# Designing a minibinder for a PRC-barrel protein

The target is a PRC-barrel domain-containing protein from the TACK group.

Target sequence: MARFSVDRLANMPVVTDKGIMLGEIVDLIIDELTGKITYIVVKKAKGSAESFLQKLRHDKEGNALLPYASIKYITEMVVVDEKYLRIQASRST

Starting binder: GPIFLLPTDDGVRIFIDGETFRDDPDGRGFRAALARSGIPADRARVVIIDHEISPERRAALIATARRNGVRNVVVRAPDPDLLPRQ

Every structure and outcome here comes from computer prediction, not from a laboratory measurement.

## Variant 1

Q: True or false: with G to E at position 18, the binder is predicted to bind less well than the starting design.

A: False; predicted binding improves. In its binder loop, G18 only brushes target M21. E18 rests against target A45 and hydrogen-bonds to the backbone of K46. Reaching this target loop probably outweighs the lost contact between binder P84 and target I37. This design becomes the template, the best so far, on which further changes are made.

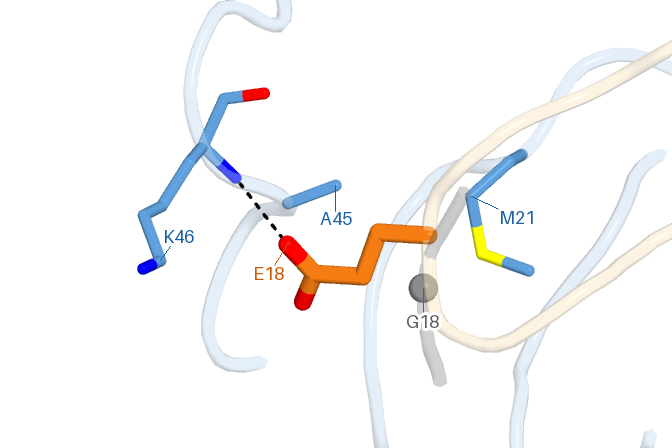
G to E at position 18 near target M21, A45 and K46, with the old residue gray, the new one orange and target residues blue. These views use one predicted model apiece and draw its polar contacts as dashes; the text follows the consensus of the predictions, so the two can differ.

## Variant 2

Q: If the template carried I to A at position 49, D to N at 50 and R to S at 76, would its predicted binding get stronger?

A: No, it would weaken sharply. Binder I49, on a strand, lies against target Y73, T75 and M77. The smaller A49 keeps M77 and makes a backbone hydrogen bond to Y73, which N50 now also touches. S76 trades the salt bridge to target E76 for contact with T75, and binder H51, P78 and L83 lose contacts. Lost bulk at 49 is a plausible cause, but the changes cannot be separated.

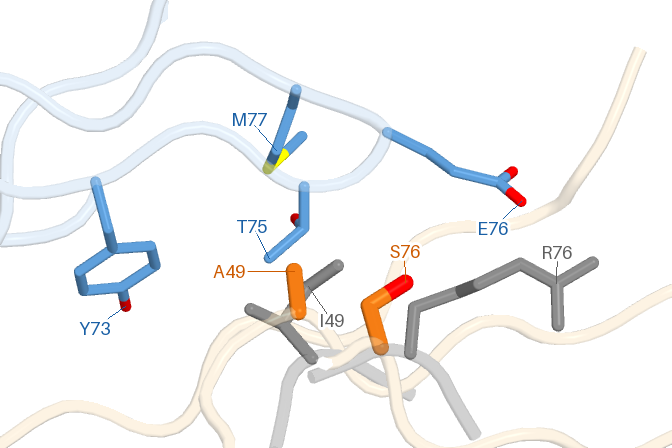
I to A at position 49 and R to S at 76, with target Y73, T75, E76 and M77.

## Variant 3

Q: With F to H at position 15, I to R at 49 and L to Q at 82, would the binder lose grip in the model?

A: Yes, its predicted grip would loosen greatly, and no reliable bound arrangement emerges. In the template, binder F15 covers target V15, G19, M21 and M77, I49 also meets M77, and L82 touches R8 and I74. All three replacements are more polar, which probably suits these largely nonpolar surfaces poorly, though none can be singled out here.

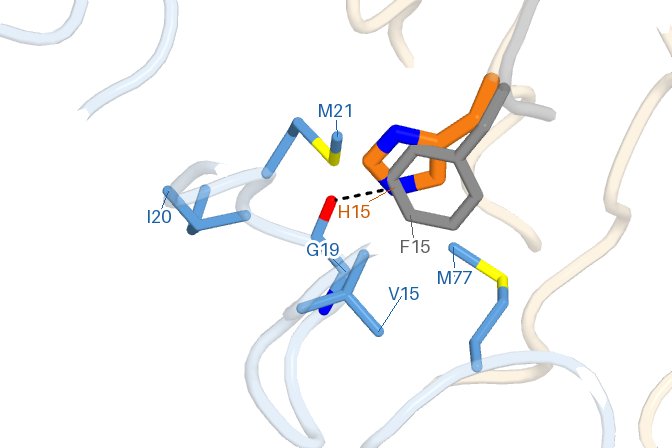
F to H at position 15, with target V15, G19, I20, M21 and M77.

## Variant 4

Q: True or false: with F to I at position 15, D to G at 81 and L to F at 83, predicted binding falls below the template's.

A: True, far below. Binder I15 only grazes target V15, M21 and M77, where the aromatic ring sat snugly. Position 81 stays peripheral. Binder F83 keeps target Y68, I71 and I74, adding L9, I25 and a backbone hydrogen bond to Y68. Poorer coverage at 15 may outweigh those gains, although the combination leaves this open.

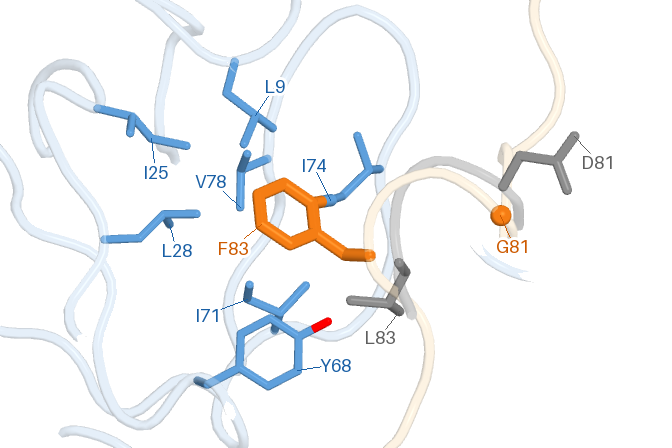
L to F at position 83 and D to G at 81, with target L9, I25, L28, Y68, I71, I74 and V78.

## Variant 5

Q: If the binder carried D to V at position 81, would its modelled binding strengthen?

A: No, it would stay about the same, so the template keeps D81. This loop residue skims target R3 and F4, and V81 skims those and A2. A nonpolar side chain seems to gain little this far out.

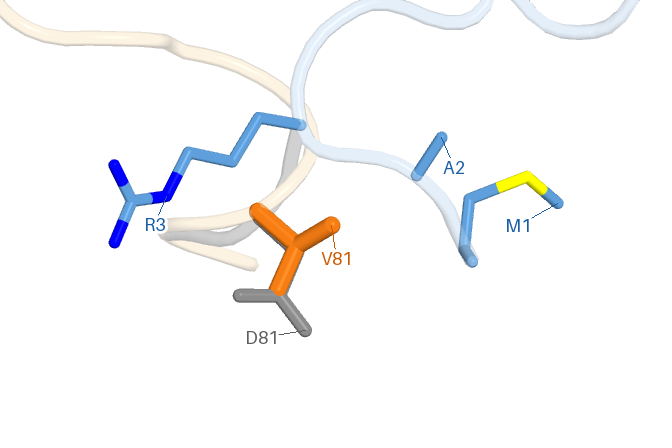
D to V at position 81, with target M1, A2 and R3.

## Variant 6

Q: Would D to E at position 81 cost the binder any predicted grip?

A: No, its grip is expected to stay much the same, and the template is unchanged. Binder E81 keeps the negative charge and only brushes target F4, again suggesting a tolerant position.

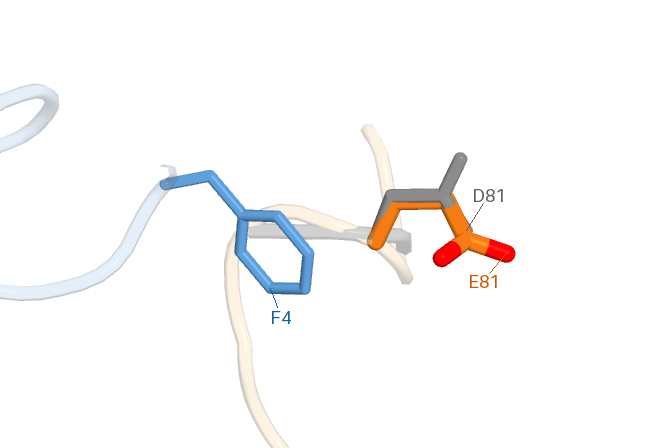
D to E at position 81, with target F4.

## Variant 7

Q: True or false: with P to T at position 84, the binder is expected to bind less well than the template.

A: True, much less well. Binder P84 sits against target F4 and Y68, with a backbone hydrogen bond to Y68. T84 holds no lasting contact, and binder L83 loses target I71. Proline restricts the backbone, so it may hold the binder's tail in a shape that fits.

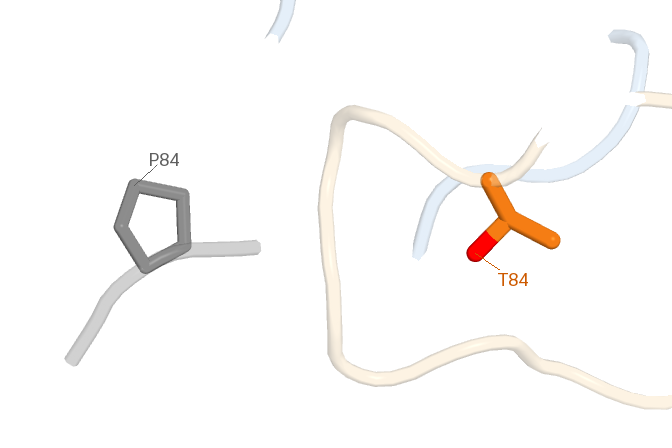
P to T at position 84, with the old binder overlaid on the new pose and no target residue close enough to draw.

## Variant 8

Q: If the binder carried R to Q at position 13, would predicted binding get stronger?

A: No, it would become much weaker. Binder R13, on the same strand as F15, lies against target G19, and so does Q13. The change removes a positive charge, but the contacts do not explain the drop.

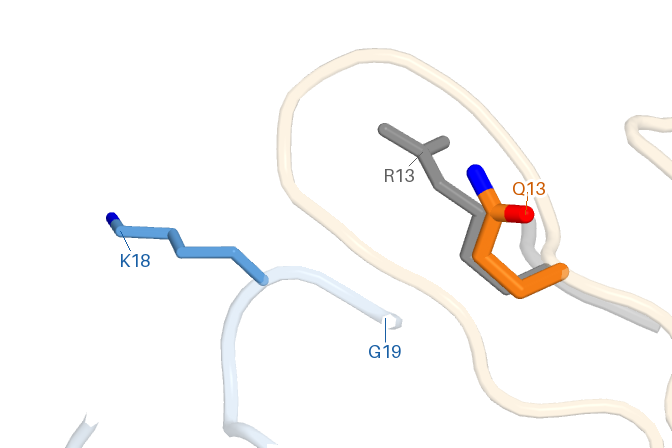
R to Q at position 13, with target K18 and G19.

## Variant 9

Q: If R to N at position 45 were made, would the binder's modelled grip loosen?

A: Yes, the predicted grip loosens. Binder R45 reaches from a strand to form a salt bridge with target E76. The shorter, neutral N45 finds no stable partner, so losing that charge pair is the likely cause.

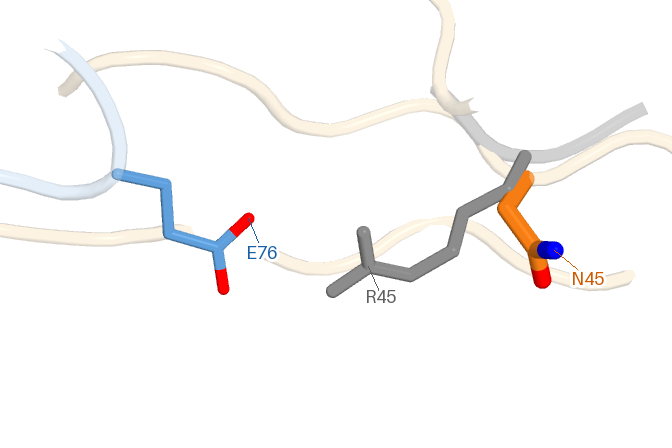
R to N at position 45, with target E76.

## Variant 10

Q: True or false: with F to I at position 4, the binder no longer matches the template's predicted binding.

A: True; it falls short. Binder F4, on the first strand, spans target P13, E76 and M77, while I4 reaches only M77. Binder T8 and R13 gain contacts with target K18 and G19, but E18 loses its contacts and R45 its salt bridge. The broad ring may help seat the whole binder.

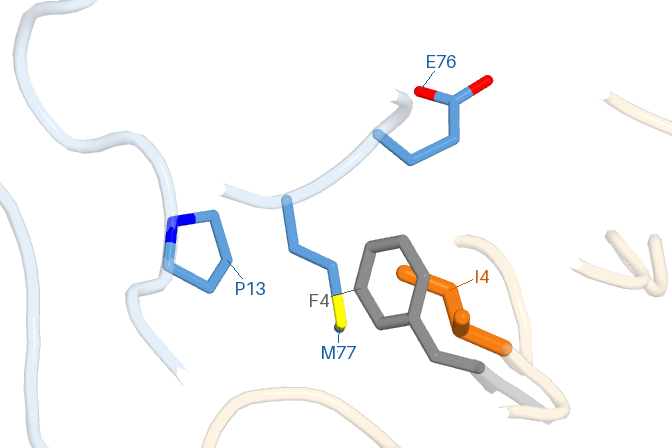
F to I at position 4, with target P13, E76 and M77.

## Variant 11

Q: If the binder carried F to I at position 15, P to K at 78 and D to E at 81, would computed binding strengthen?

A: No, it would weaken greatly. Binder I15 retains only target V15, and K78 keeps target Y73 but loses T75. E81 remains peripheral, and new contacts with target V15 and K18 elsewhere do not compensate. Since E81 alone is neutral, suspicion falls on 15, 78 or both.

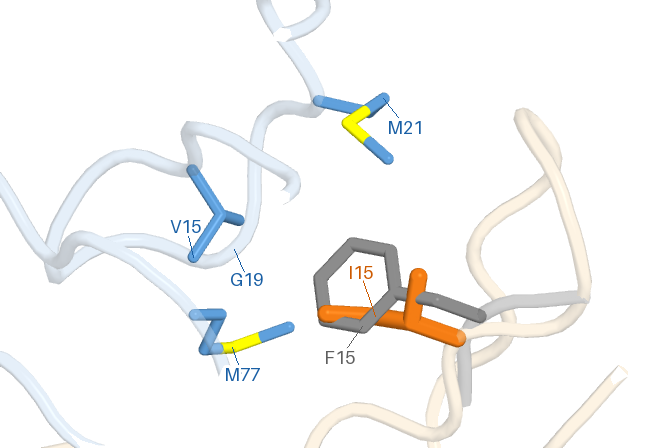
F to I at position 15, with target V15, G19, M21 and M77.

## Variant 12

Q: With I to R at position 49, would the binder be expected to lose grip?

A: Yes, the predicted loss is severe, and the model cannot place the binder with confidence. Binder I49 fits against target Y73, T75 and M77, a patch probably unsuited to a long, charged side chain. This change alone could account for the result of variant 3.

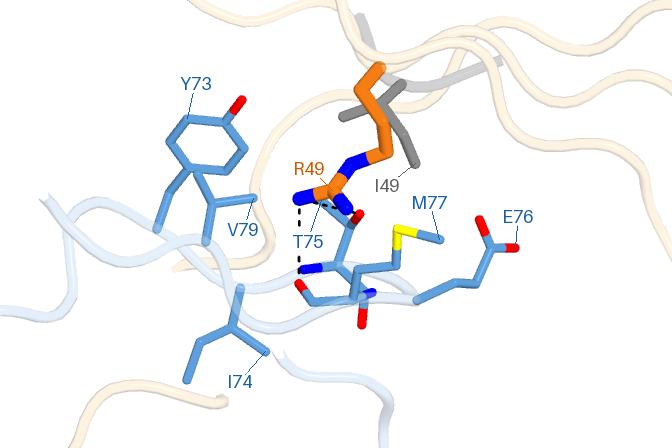
I to R at position 49, with target Y73, I74, T75, E76, M77 and V79.

## Variant 13

Q: True or false: F to K at position 4 lowers predicted binding.

A: True, it drops below the template's. Binder K4 touches target E76 and M77 but misses P13 and forms no salt bridge. Binder T8 and R13 pick up target K18, while E18 again loses A45 and K46. Both replacements at 4 give up P13, suggesting that the ring's breadth matters.

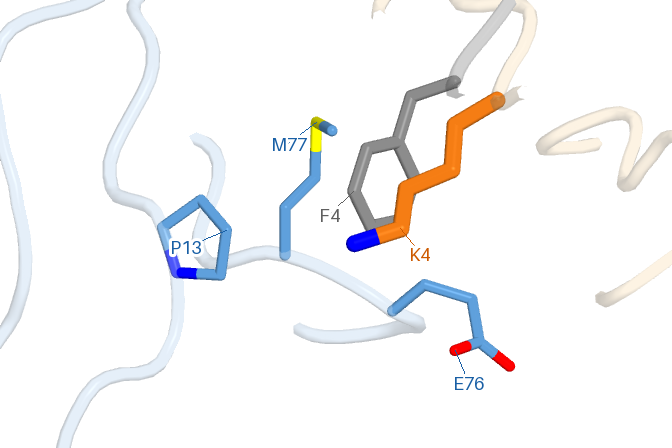
F to K at position 4, with target P13, E76 and M77.

## Variant 14

Q: If the binder carried D to E at position 79, would its predicted binding get stronger?

A: No, it would weaken instead. Binder D79, in a loop, shares a backbone hydrogen bond with target I74. The longer E79 keeps it and adds a salt bridge to target R8. The contacts leave the decline unexplained; an extra salt bridge is no guarantee of improvement.

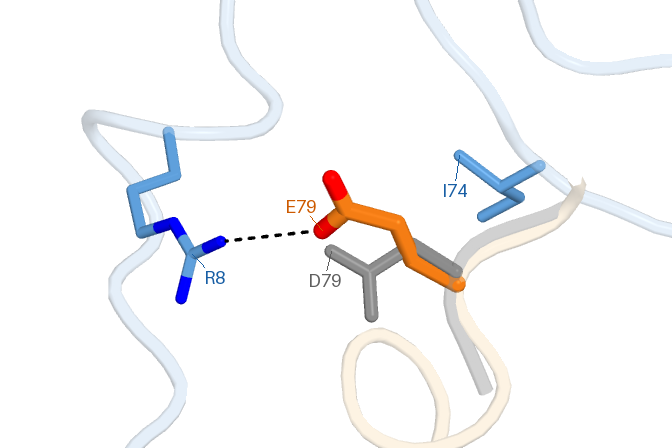
D to E at position 79, with target R8 and I74.

## Variant 15

Q: With R to H at position 13, A to V at 77 and D to E at 81, would the binder lose predicted grip?

A: No, its modelled grip tightens, and all three changes enter the template. Binder H13 lies against target K18 as well as G19, whereas V77 only grazes target T75 and E81 only grazes target F4. The histidine ring may suit this loop, but its share of the gain is not isolated.

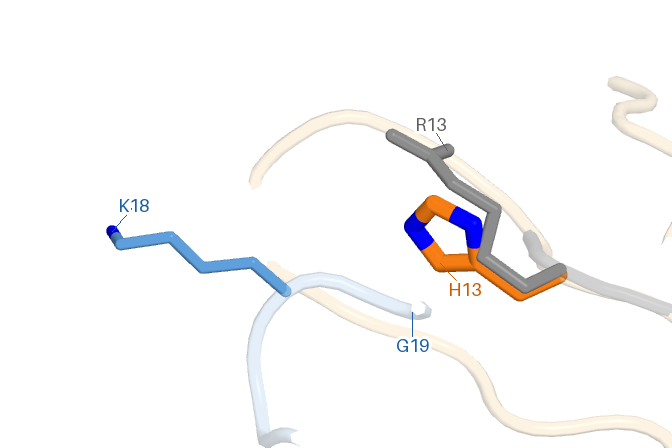
R to H at position 13, with target K18 and G19.

## Variant 16

Q: True or false: with L to E at position 6, P to L at 78 and P to R at 84, predicted binding is poorer than the template's.

A: True, far poorer, with no dependable bound arrangement. In the template, binder L6 lightly touches target V15, T16, Y73 and V79, P78 rests on Y73 and T75, and P84 engages F4 and Y68. Placing a charge near nonpolar residues could hurt, as could removing either proline; variant 7 already shows that 84 is sensitive.

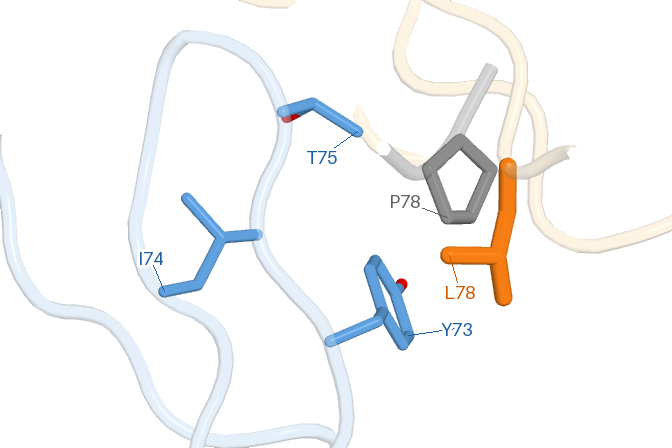
P to L at position 78, with the variant overlaid on the earlier design's pose beside target Y73, I74 and T75.

## Variant 17

Q: If the binder carried R to S at position 76, would its modelled binding get stronger?

A: Yes, it is predicted to strengthen, and the change is kept. Binder R76, on a strand, forms a salt bridge with target E76. S76 stays against that residue and hydrogen-bonds to its backbone instead. With binder R45 still pairing with the charge, a short polar side chain may fit better. This suggests that S76 was not the main problem in variant 2, although the template differed.

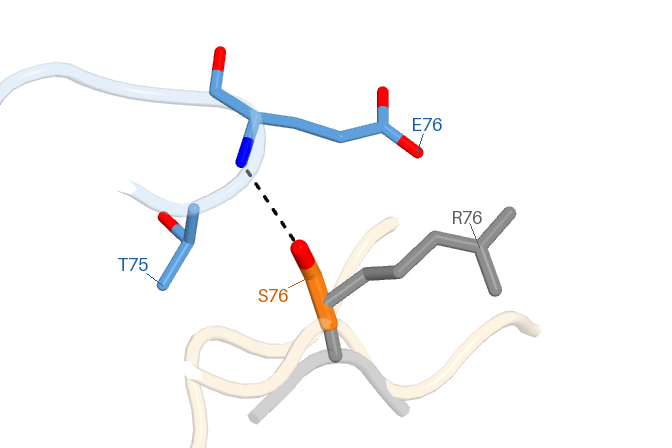
R to S at position 76, with target T75 and E76.

## The best design

Variant 17 is the best overall, with a confidently modelled interface and far better predicted binding than the start. It carries R to H at position 13, G to E at 18, R to S at 76, A to V at 77 and D to E at 81.

Final binder: GPIFLLPTDDGVHIFIDEETFRDDPDGRGFRAALARSGIPADRARVVIIDHEISPERRAALIATARRNGVRNVVVSVPDPELLPRQ

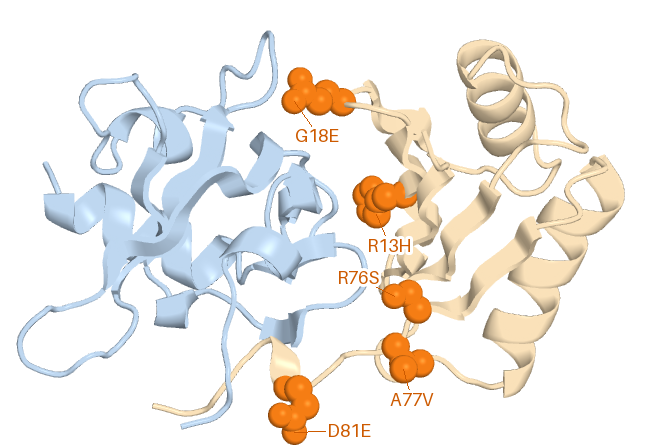
The whole final complex, with the target pale blue, the binder pale orange and side chains that differ from the start as orange spheres.

## What this target wants

The predictions favor nonpolar coverage around target M77, supplied by aromatic rings at binder 4 and 15 and isoleucine at 49. Evidence is direct for 4 and 49, but comes only from combined changes for 15.

Around that patch, they favor binder R45 pairing with target E76, a small hydrogen-bonding residue at 76, and E18 reaching target A45 and K46. Histidine at 13 belongs to an improved combination. In the binder's tail, P78, D79, L82, L83, P84 and Q86 follow a surface including target Y73, I74, Y68 and I37, while position 81 tolerates valine or glutamate.

The predictions argue against arginine at 49, losing the ring at 4, replacing P84, glutamine at 13, asparagine at 45 and lengthening D79 to glutamate.